Replacements in an antibody Fv against a Pseudonocardia STAS protein

The target was the sulfate transporter/antisigma-factor antagonist STAS from Pseudonocardia, possibly just one domain of it.

Target sequence: MEEQPERVSSPSEWHSAEGEARAVWLRPGVVCVSLTGEIDLLNCDGMGRWLEGLPADTIQLDLTGVRFLAVCGARRLAHLRAELQARSGTLRVLPPREPVIRRVLEATGPFEIVEPVVDSSG

Starting Fv, with the heavy chain (HC) and light chain (LC) each numbered sequentially: VH: EVQLVESGGGLVQPKGSLKLSCAASGFTFSDYYMNWVRQAPGKGLEWVARIEDESKNYATYYADSVKDRFTISRDDSQSMLYLQMNNLKTEDTAMYYCVREEEVQSDYAVSLYFDYWGQGTLVTVSA VL: DIQMTQSTSSLSASLGDRVTISCRASQDLYSYLNWYQQKPDGTVKVLIYYANKLQSGVPSRFSGSGSGTDYSLTISNLEQEDIATYFCQQIKDDPSTFGGGTKLEIK

The predicted pose of the binder on its target:
């Protein structure tokens, strides 16, 4: 009972020791997912499985709360993008704040990046 | 035999201008992001500016201390990196290094470091 | 900006010694830290990247360790050519920043 390593207790939330995700449904088939914390070699597969299990055609993934994203985690996101595209869906990614995480996404992409309305130079 | 050779340093008065050059050889210059790093006398290292390659539309980035005064540019056909410095201040006095950015990818990280540095060119801003 | 602190600005050691140079960050770097050597003539080269990965061509007596906010460079058999100033650099966030340097001298 105390062992709940990488596993989702609900369709709207995913929990692990280092990272979490929450899903907010805008309408049937369209979900916004906020990912927070750290995605590493220990939890990236759990995250991937949970995301792939969402009954959505369009996923908007908010990475602004992510402090660390391992390349393996970004590869799971790339796989998710391919799965969605195969069924005419889409993955849209809000860019993370950290430049190092943007580099990881670039190395594993391409991803459709949805920029904020307000420009930030930088 | 990667080589980076800076030139164009010298003595200049405050509010003056100076253009630094860096001649690159021994590698495919157009494949690399390039940077300027400076070191004030007796001080540590400070990153100054970065320019990306053609695939990134030559995007440029600057330290706050030099933004709007310095312009980094490159000429891939001649393998040259430049730094145009305007409205110079005494705190811009430093040895300026041309540096090459390298990237290594693993399953957990995309690492970034400055693998080759030139010998530097000295800029002195003095009234 | 992420502040990088090398609390020891100057260090003296004997040939053959094991020397450790420390670097502390103002926030977790997730191992996005490099080490550079600046020789007295001003030439600079990278020694270590991603906290503990040895750059090609660098002698194996150099090693890096640490995690979180605390990192170290170790030289396990000090040689005359190791007289230099050593800088850490974080590449986790912009702007990239360097430690103030640790000057290593032979006594």
């Amino acid at each position: 009972m105390e062992e709940q390593p990488e596993r989702v207790s609900s369709p709207s939330e995913w929990h692990s020791a280092e990272g979490e995700a929450r899903a907010v449904w805008l309408r049937p088939g369209v979900v916004c997912v906020s990912l927070t914390g750290e995605i590493d070699l220990l939890n990236c597969d759990g995250m991937g499985r949970w995301l792939e299990g969402l009954p959505a055609d369009t996923i908007q993934l908010d990475l602004t709360g992510v402090r660390f994203l391992a390349v393996c985690g970004a590869r799971r996101l790339a796989h998710l993008r391919a799965e969605l595209q195969a069924r005419s869906g889409t993955l849209r990614v809000l860019p993370p704040r950290e430049p190092v995480i943007r580099r990881v996404l670039e190395a594993t992409g391409p991803f459709e990046i949805v920029e904020p309305v307000v420009d930030s130079s930088g | 035999e990667v080589q980076l050779v800076e030139s164009g340093g010298g003595l200049v008065q405050p509010k003056g201008s100076l253009k630094l050059s860096c001649a690159a050889s021994g590698f495919t210059f157009s494949d690399y992001y390039m940077n300027w790093v400076r070191q004030a006398p007796g001080k540590g290292l400070e990153w100054v500016a970065r320019i990306e390659d053609e695939s990134k539309n030559y995007a440029t980035y600057y330290a706050d201390s030099v933004k709007d005064r310095f312009t980094i540019s490159r000429d891939d056909s001649q393998s040259m990196l430049y730094l145009q410095m305007n409205n110079l201040k005494t705190e811009d006095t430093a040895m300026y290094y041309c540096v090459r950015e390298e990237e290594v990818q693993s399953d957990y990280a995309v690492s970034l470091y400055f693998d080759y540095w030139g010998q530097g060119t000295l800029v002195t801003v003095s009234a | 900006d992420i502040q990088m602190t090398q609390s020891t600005s100057s260090l003296s050691a004997s040939l053959g010694d094991r020397v450790t140079i420390s670097c502390r960050a103002s926030q977790d770097l997730y191992s996005y830290l490099n080490w550079y050597q600046q020789k007295p003539d001003g030439t600079v080269k990278v020694l270590i990247y991603y906290a503990n990965k040895l750059q090609s061509g660098v002698p194996s007596r150099f090693s890096g360790s640490g995690s979180g906010t605390d990192y170290s460079l170790t030289i396990s058999n000090l040689e005359q050519e190791d007289i230099a100033t050593y800088f850490c650099q974080q590449i986790k966030d912009d702007p990239s920043t360097f430690g103030g340097g640790t000057k290593l001298e032979i006594k």

All structures and binding outcomes here came from computation, and none was measured.

1. LC I91E was predicted to bind better than the starting design. In CDR-L3, I91 had made a backbone hydrogen bond to R103, on a target helix, and the glutamate formed a salt bridge with that same arginine. An isoleucine side chain has nothing to offer a positive charge, so supplying a carboxylate was the likely source of the gain. This mutant became the running best.

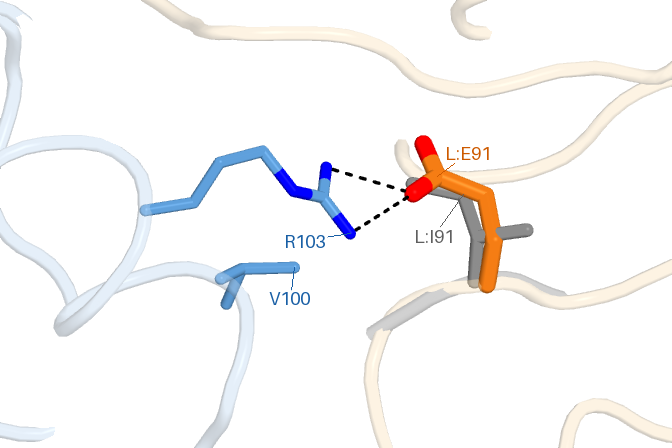
LC I91E near target V100 and R103, with the old side chain in gray, the new one in orange and target residues in blue. Dashes in these pictures mark polar contacts in a single prediction; the discussion ignores those that don't recur across predictions.

2. HC Y108H/LC Y30S was expected to be a much weaker binder than the running best. In CDR-H3, the histidine kept the backbone hydrogen bond to target V71 but lay against target F68, where the tyrosine had rested on target L41. In CDR-L1, Y30 had hydrogen-bonded to target E38 and covered target E38, R67 and F68, whereas serine reached only F68. The salt bridge from LC K92 to target E98 also disappeared. Smaller side chains probably left these target loops poorly covered, although the loss could not be divided between the replacements. Neither was kept.

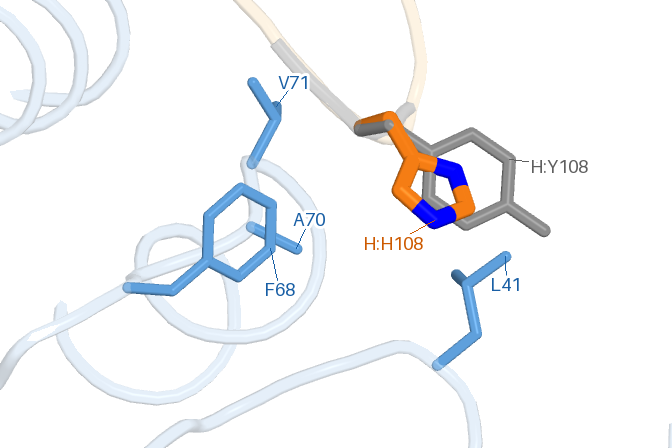
HC Y108H, shown with target L41, F68, A70 and V71.

3. With HC Q105I/LC P95V, the Fv was predicted to bind better. Q105 in CDR-H3 had only grazed target V71, R75 and A107, while isoleucine settled against V71, a sensible pairing of two branched hydrophobic side chains. HC K56 also picked up packing against target E106. LC position 95, in CDR-L3, had no lasting target contact as either proline or valine. The isoleucine offered the more direct explanation, but removing a proline can alter a loop, and neither change was tried alone. Both went into the running best.

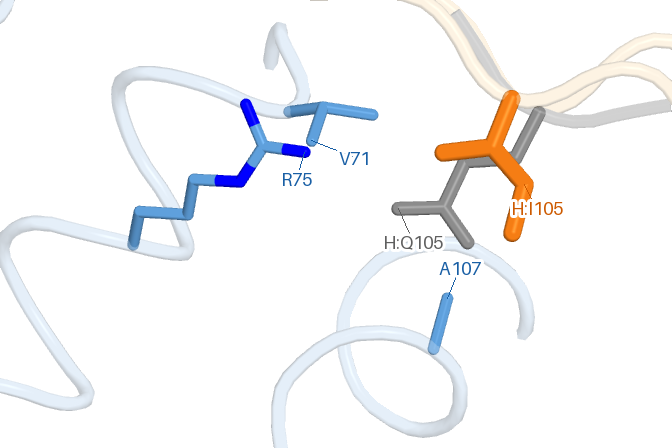
HC Q105I beside target V71, R75 and A107.

4. The pair HC K56Y/D107M was expected to hurt. K56 in CDR-H2 had formed a salt bridge with target E106, and tyrosine preserved only the packing against that residue. In CDR-H3, methionine retained the backbone hydrogen bonds that D107 had made to target V71 and C72, but gave up the salt bridge to target R75. Each replacement thus left a charged residue on a target helix without its partner, which plausibly accounted for the decline. The running best was unchanged.

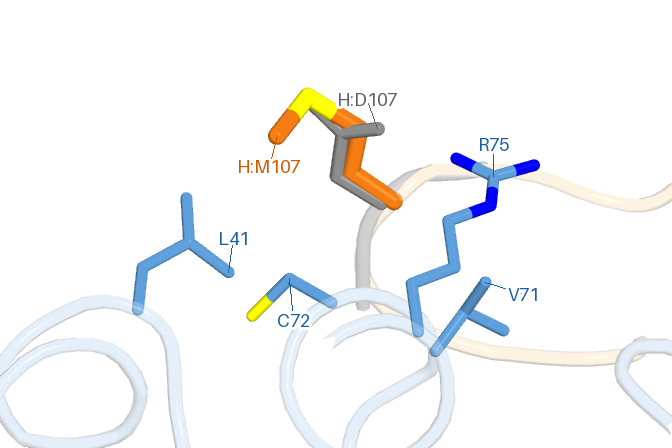
HC D107M with target L41, V71, C72 and R75.

5. LC D94W was predicted to bind worse. The CDR-L3 aspartate had sat against target P99 while forming a salt bridge with target R102. Tryptophan still touched P99, but the bridge was gone. Aromatic rings often stack well on proline, yet here the charge pair seemed to be worth more than anything the large ring supplied. D94 stayed.

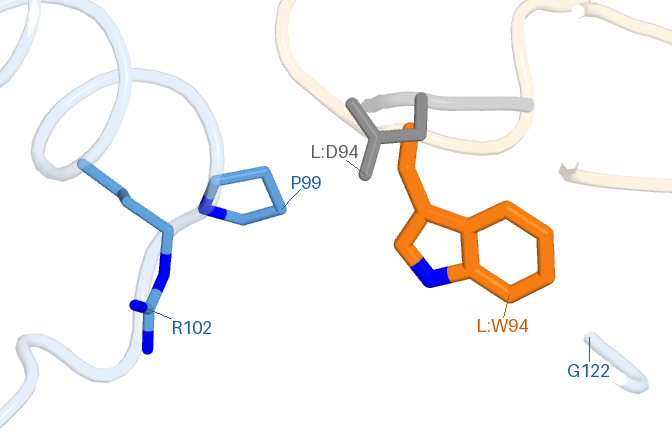
LC D94W and target P99, R102 and G122.

6. For HC L112N/LC D93E, the prediction was a much weaker binder. L112 in CDR-H3 had leaned on target R103, and asparagine kept that contact and added a hydrogen bond. LC position 93, in CDR-L3, only brushed target P99 before and after. These contacts did not explain the drop. Leucine may have suited the nonpolar stem of the arginine better, or the longer acid may have been unfavorable in CDR-L3. Both replacements were discarded.

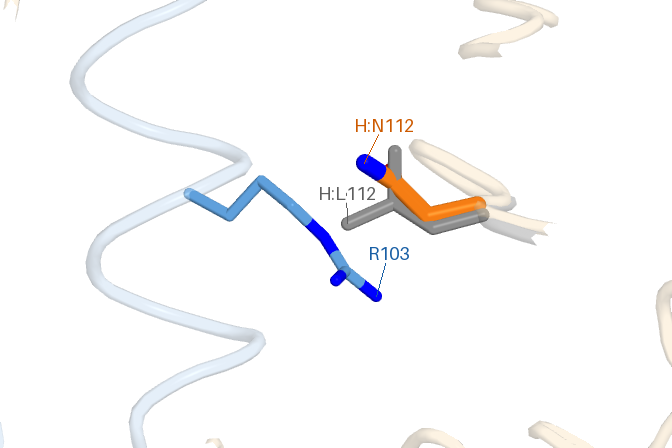
HC L112N next to target R103.

7. HC Y108D/LC Y30P was expected to hurt badly. The aspartate lost the tyrosine's hold on target L41 and merely skimmed target L41, F68, L69, A70 and V71, a nonpolar patch that offers little to a carboxylate. Proline at LC 30 kept contact with target F68 but no longer covered target E38 or R67, and it may also have strained CDR-L1. As in mutant 2, both tyrosines were removed together, so at least one appeared important, without it being clear which. The running best kept both.

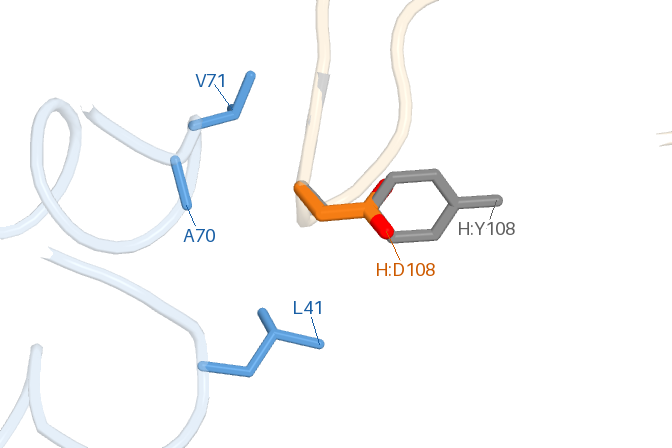
HC Y108D alongside target L41, A70 and V71.

8. On its own, HC D107Y was expected to give a weaker binder. Like methionine in mutant 4, tyrosine maintained the backbone hydrogen bonds to target V71 and C72 and lost the salt bridge to target R75. This time no second replacement clouded the result. The main chain evidently could pair with the target while carrying quite different side chains, and the aspartate's own contribution was probably its charge. It was retained.

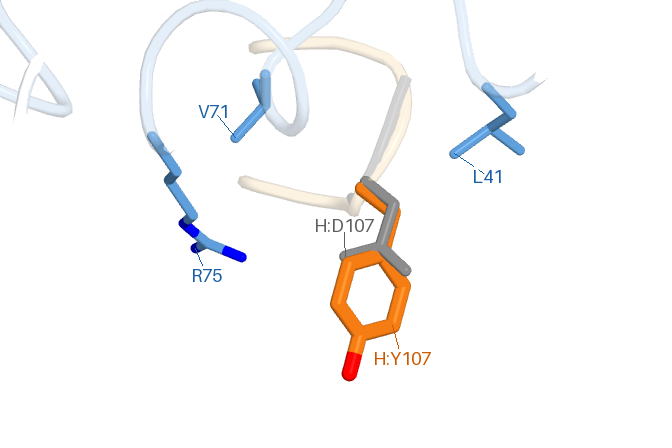
HC D107Y with target L41, V71 and R75.

9. HC V104I/Y113H was predicted to bind about as well as the running best. Both positions lay in CDR-H3, and neither engaged the target consistently with the old or the new side chain. The neighboring HC I105 lost its packing against target V71 at no evident net cost, a reason not to lean too hard on that contact in explaining mutant 3. The replacements were not carried forward.

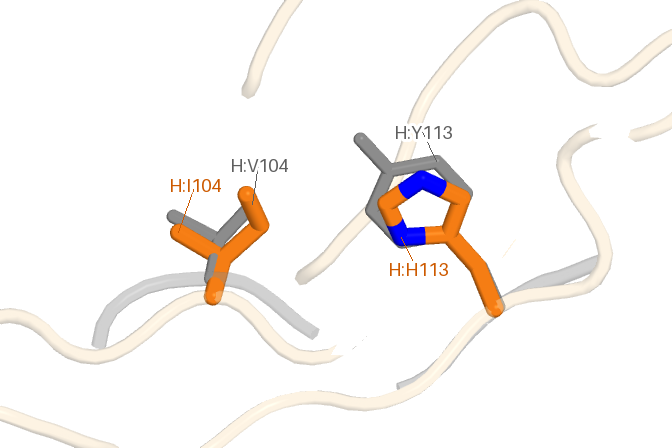
HC V104I/Y113H, with no target residue close enough to be drawn.

10. The single replacement LC Y32H was predicted to bind worse. At this CDR-L1 position, tyrosine and histidine both rested on V100, on a target helix, so no change of partner accounted for the result. A reasonable inference was that the smaller, more polar imidazole covered the valine less well than the tyrosine ring did. Y32 remained in the running best.

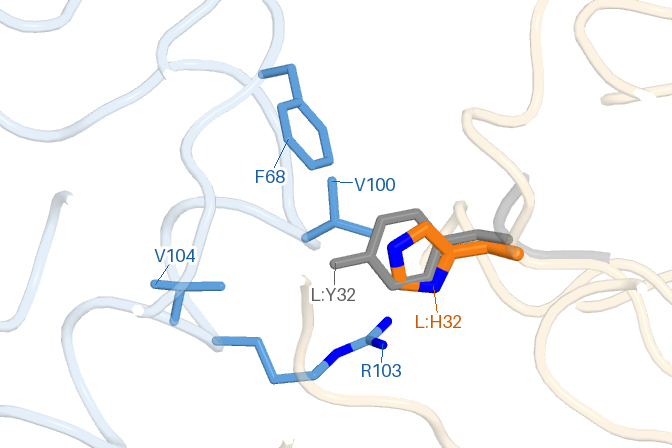
LC Y32H among target F68, V100, R103 and V104.

11. A much weaker binder was expected from LC Y32L/D94W. Leucine still touched target V100, while tryptophan again kept the contact with target P99 and lost the salt bridge to target R102. D94W alone had cost less in mutant 5, which suggested that Y32L added a penalty of its own. Since leucine is nonpolar, hydrophobicity alone did not seem sufficient at LC 32, and the size and flat shape of tyrosine probably mattered. This mutant was set aside.

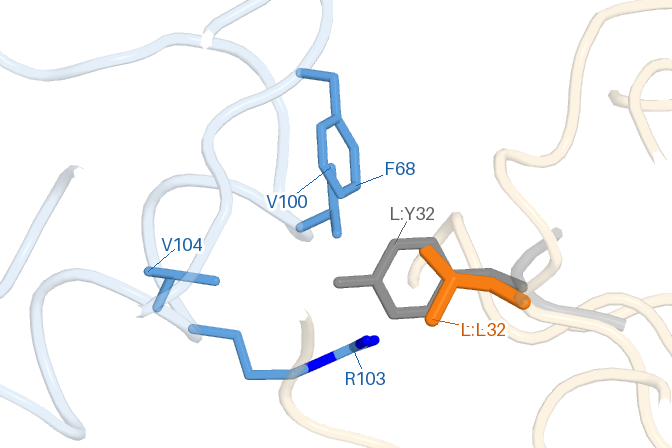
LC Y32L with target F68, V100, R103 and V104.

12. HC K56N/LC Y32R was predicted to bind far worse. In the running best, K56 had packed and formed a salt bridge with target E106, and Y32 had covered target V100. The mutant could not be placed reliably on the target, so its contacts were unknown. On chemical grounds, asparagine could not replace the lysine's charge, and arginine would have brought a positive charge near target V100 and R103. Either could have contributed, and neither was adopted.

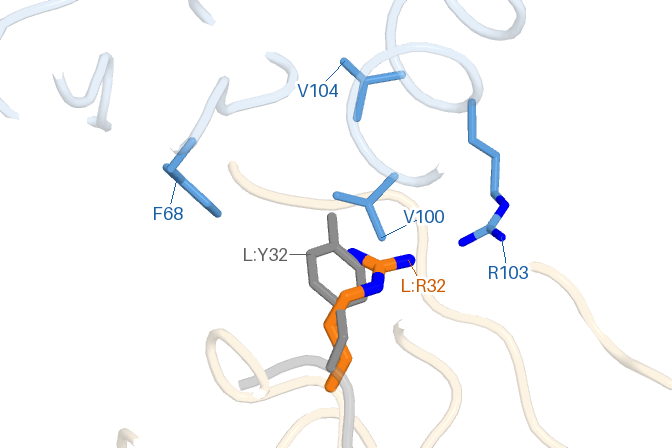
LC Y32R, drawn with target F68, V100, R103 and V104.

13. The combination HC A109I/LC Y50S was expected to help. A109 in CDR-H3 had hardly reached target V71, whereas isoleucine packed against F68 in a target loop. Y50 in CDR-L2 had only grazed F68, and serine made no persistent contact. HC Y108 now also lay against F68. Meanwhile, HC K56 lost its packing on target E106, and LC D28 came close to the like-charged target E38. Better hydrophobic coverage of F68 probably outweighed those drawbacks, perhaps with the serine making room, though the replacements were not separated. This became the running best.

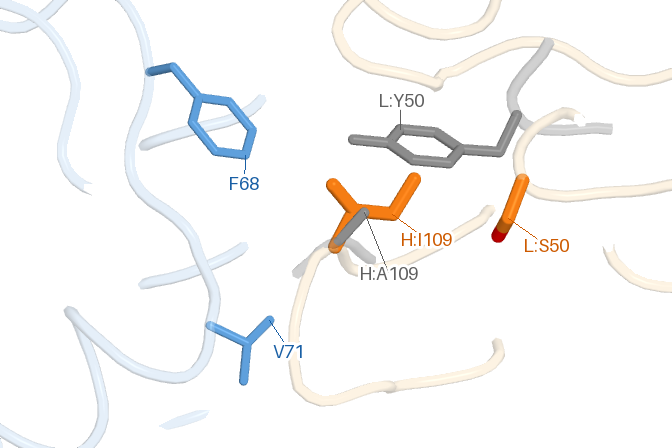
HC A109I/LC Y50S with target F68 and V71.

14. HC K56G/V110Q was predicted to bind much worse. Glycine abolished the salt bridge to target E106. V110 in CDR-H3 had packed against target R103 and V104 and made a backbone hydrogen bond to R103, but glutamine kept only the packing on R103. The salt bridge from LC E91 to R103 vanished too. The longer, polar side chain may have disturbed the fit along this helix, though its share of the loss was unclear. Both replacements were dropped.

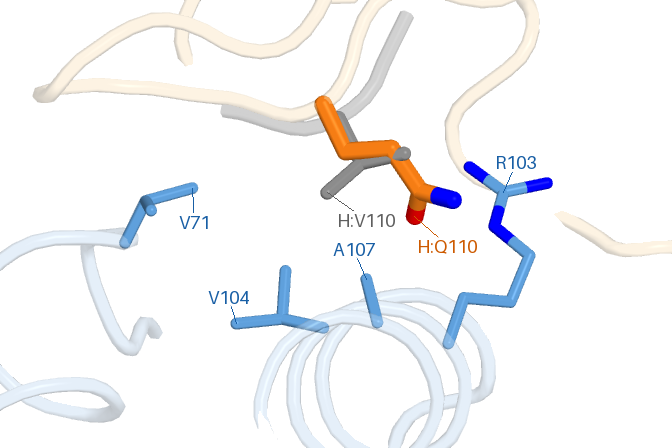
HC V110Q near target V71, R103, V104 and A107.

The best design overall was mutant 13, which carried HC Q105I/A109I and LC Y50S/I91E/P95V. It was predicted to bind far better than the starting Fv, and its interface was modelled with confidence. In that model HC I105 rested on target A107, and LC E91 made both a salt bridge and a backbone hydrogen bond to target R103.

Final sequence: VH: EVQLVESGGGLVQPKGSLKLSCAASGFTFSDYYMNWVRQAPGKGLEWVARIEDESKNYATYYADSVKDRFTISRDDSQSMLYLQMNNLKTEDTAMYYCVREEEVISDYIVSLYFDYWGQGTLVTVSA VL: DIQMTQSTSSLSASLGDRVTISCRASQDLYSYLNWYQQKPDGTVKVLIYSANKLQSGVPSRFSGSGSGTDYSLTISNLEQEDIATYFCQQEKDDVSTFGGGTKLEIK

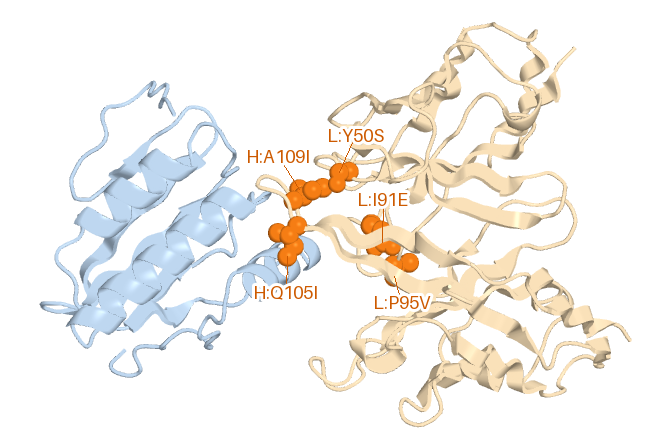
The final complex, with the target in pale blue, the Fv in pale orange and the side chains that differ from the start as orange spheres.

For this target, the predictions favored acids facing the helical arginines: LC E91 for target R103, LC D94 for target R102 and HC D107 for target R75. Each was supported by a single replacement. The final design also paired HC K56 with target E106 and LC K92 with target E98, but neither lysine was tested alone.

Around those charges, the predictions favored tyrosine at LC 32 over target V100. Paired replacements pointed, less firmly, to tyrosines at HC 108 and LC 30 and isoleucine at HC 109 around target L41, F68 and E38. They also pointed to aliphatic side chains at HC 105, 110 and 112 against target A107, V104 and R103. The CDR-H3 backbone bonds to target V71 and C72 persisted in the final model. The changes to avoid, by these predictions, were trading a salt bridge for uncharged bulk, shrinking the contacting tyrosines and putting polar side chains where nonpolar ones already packed.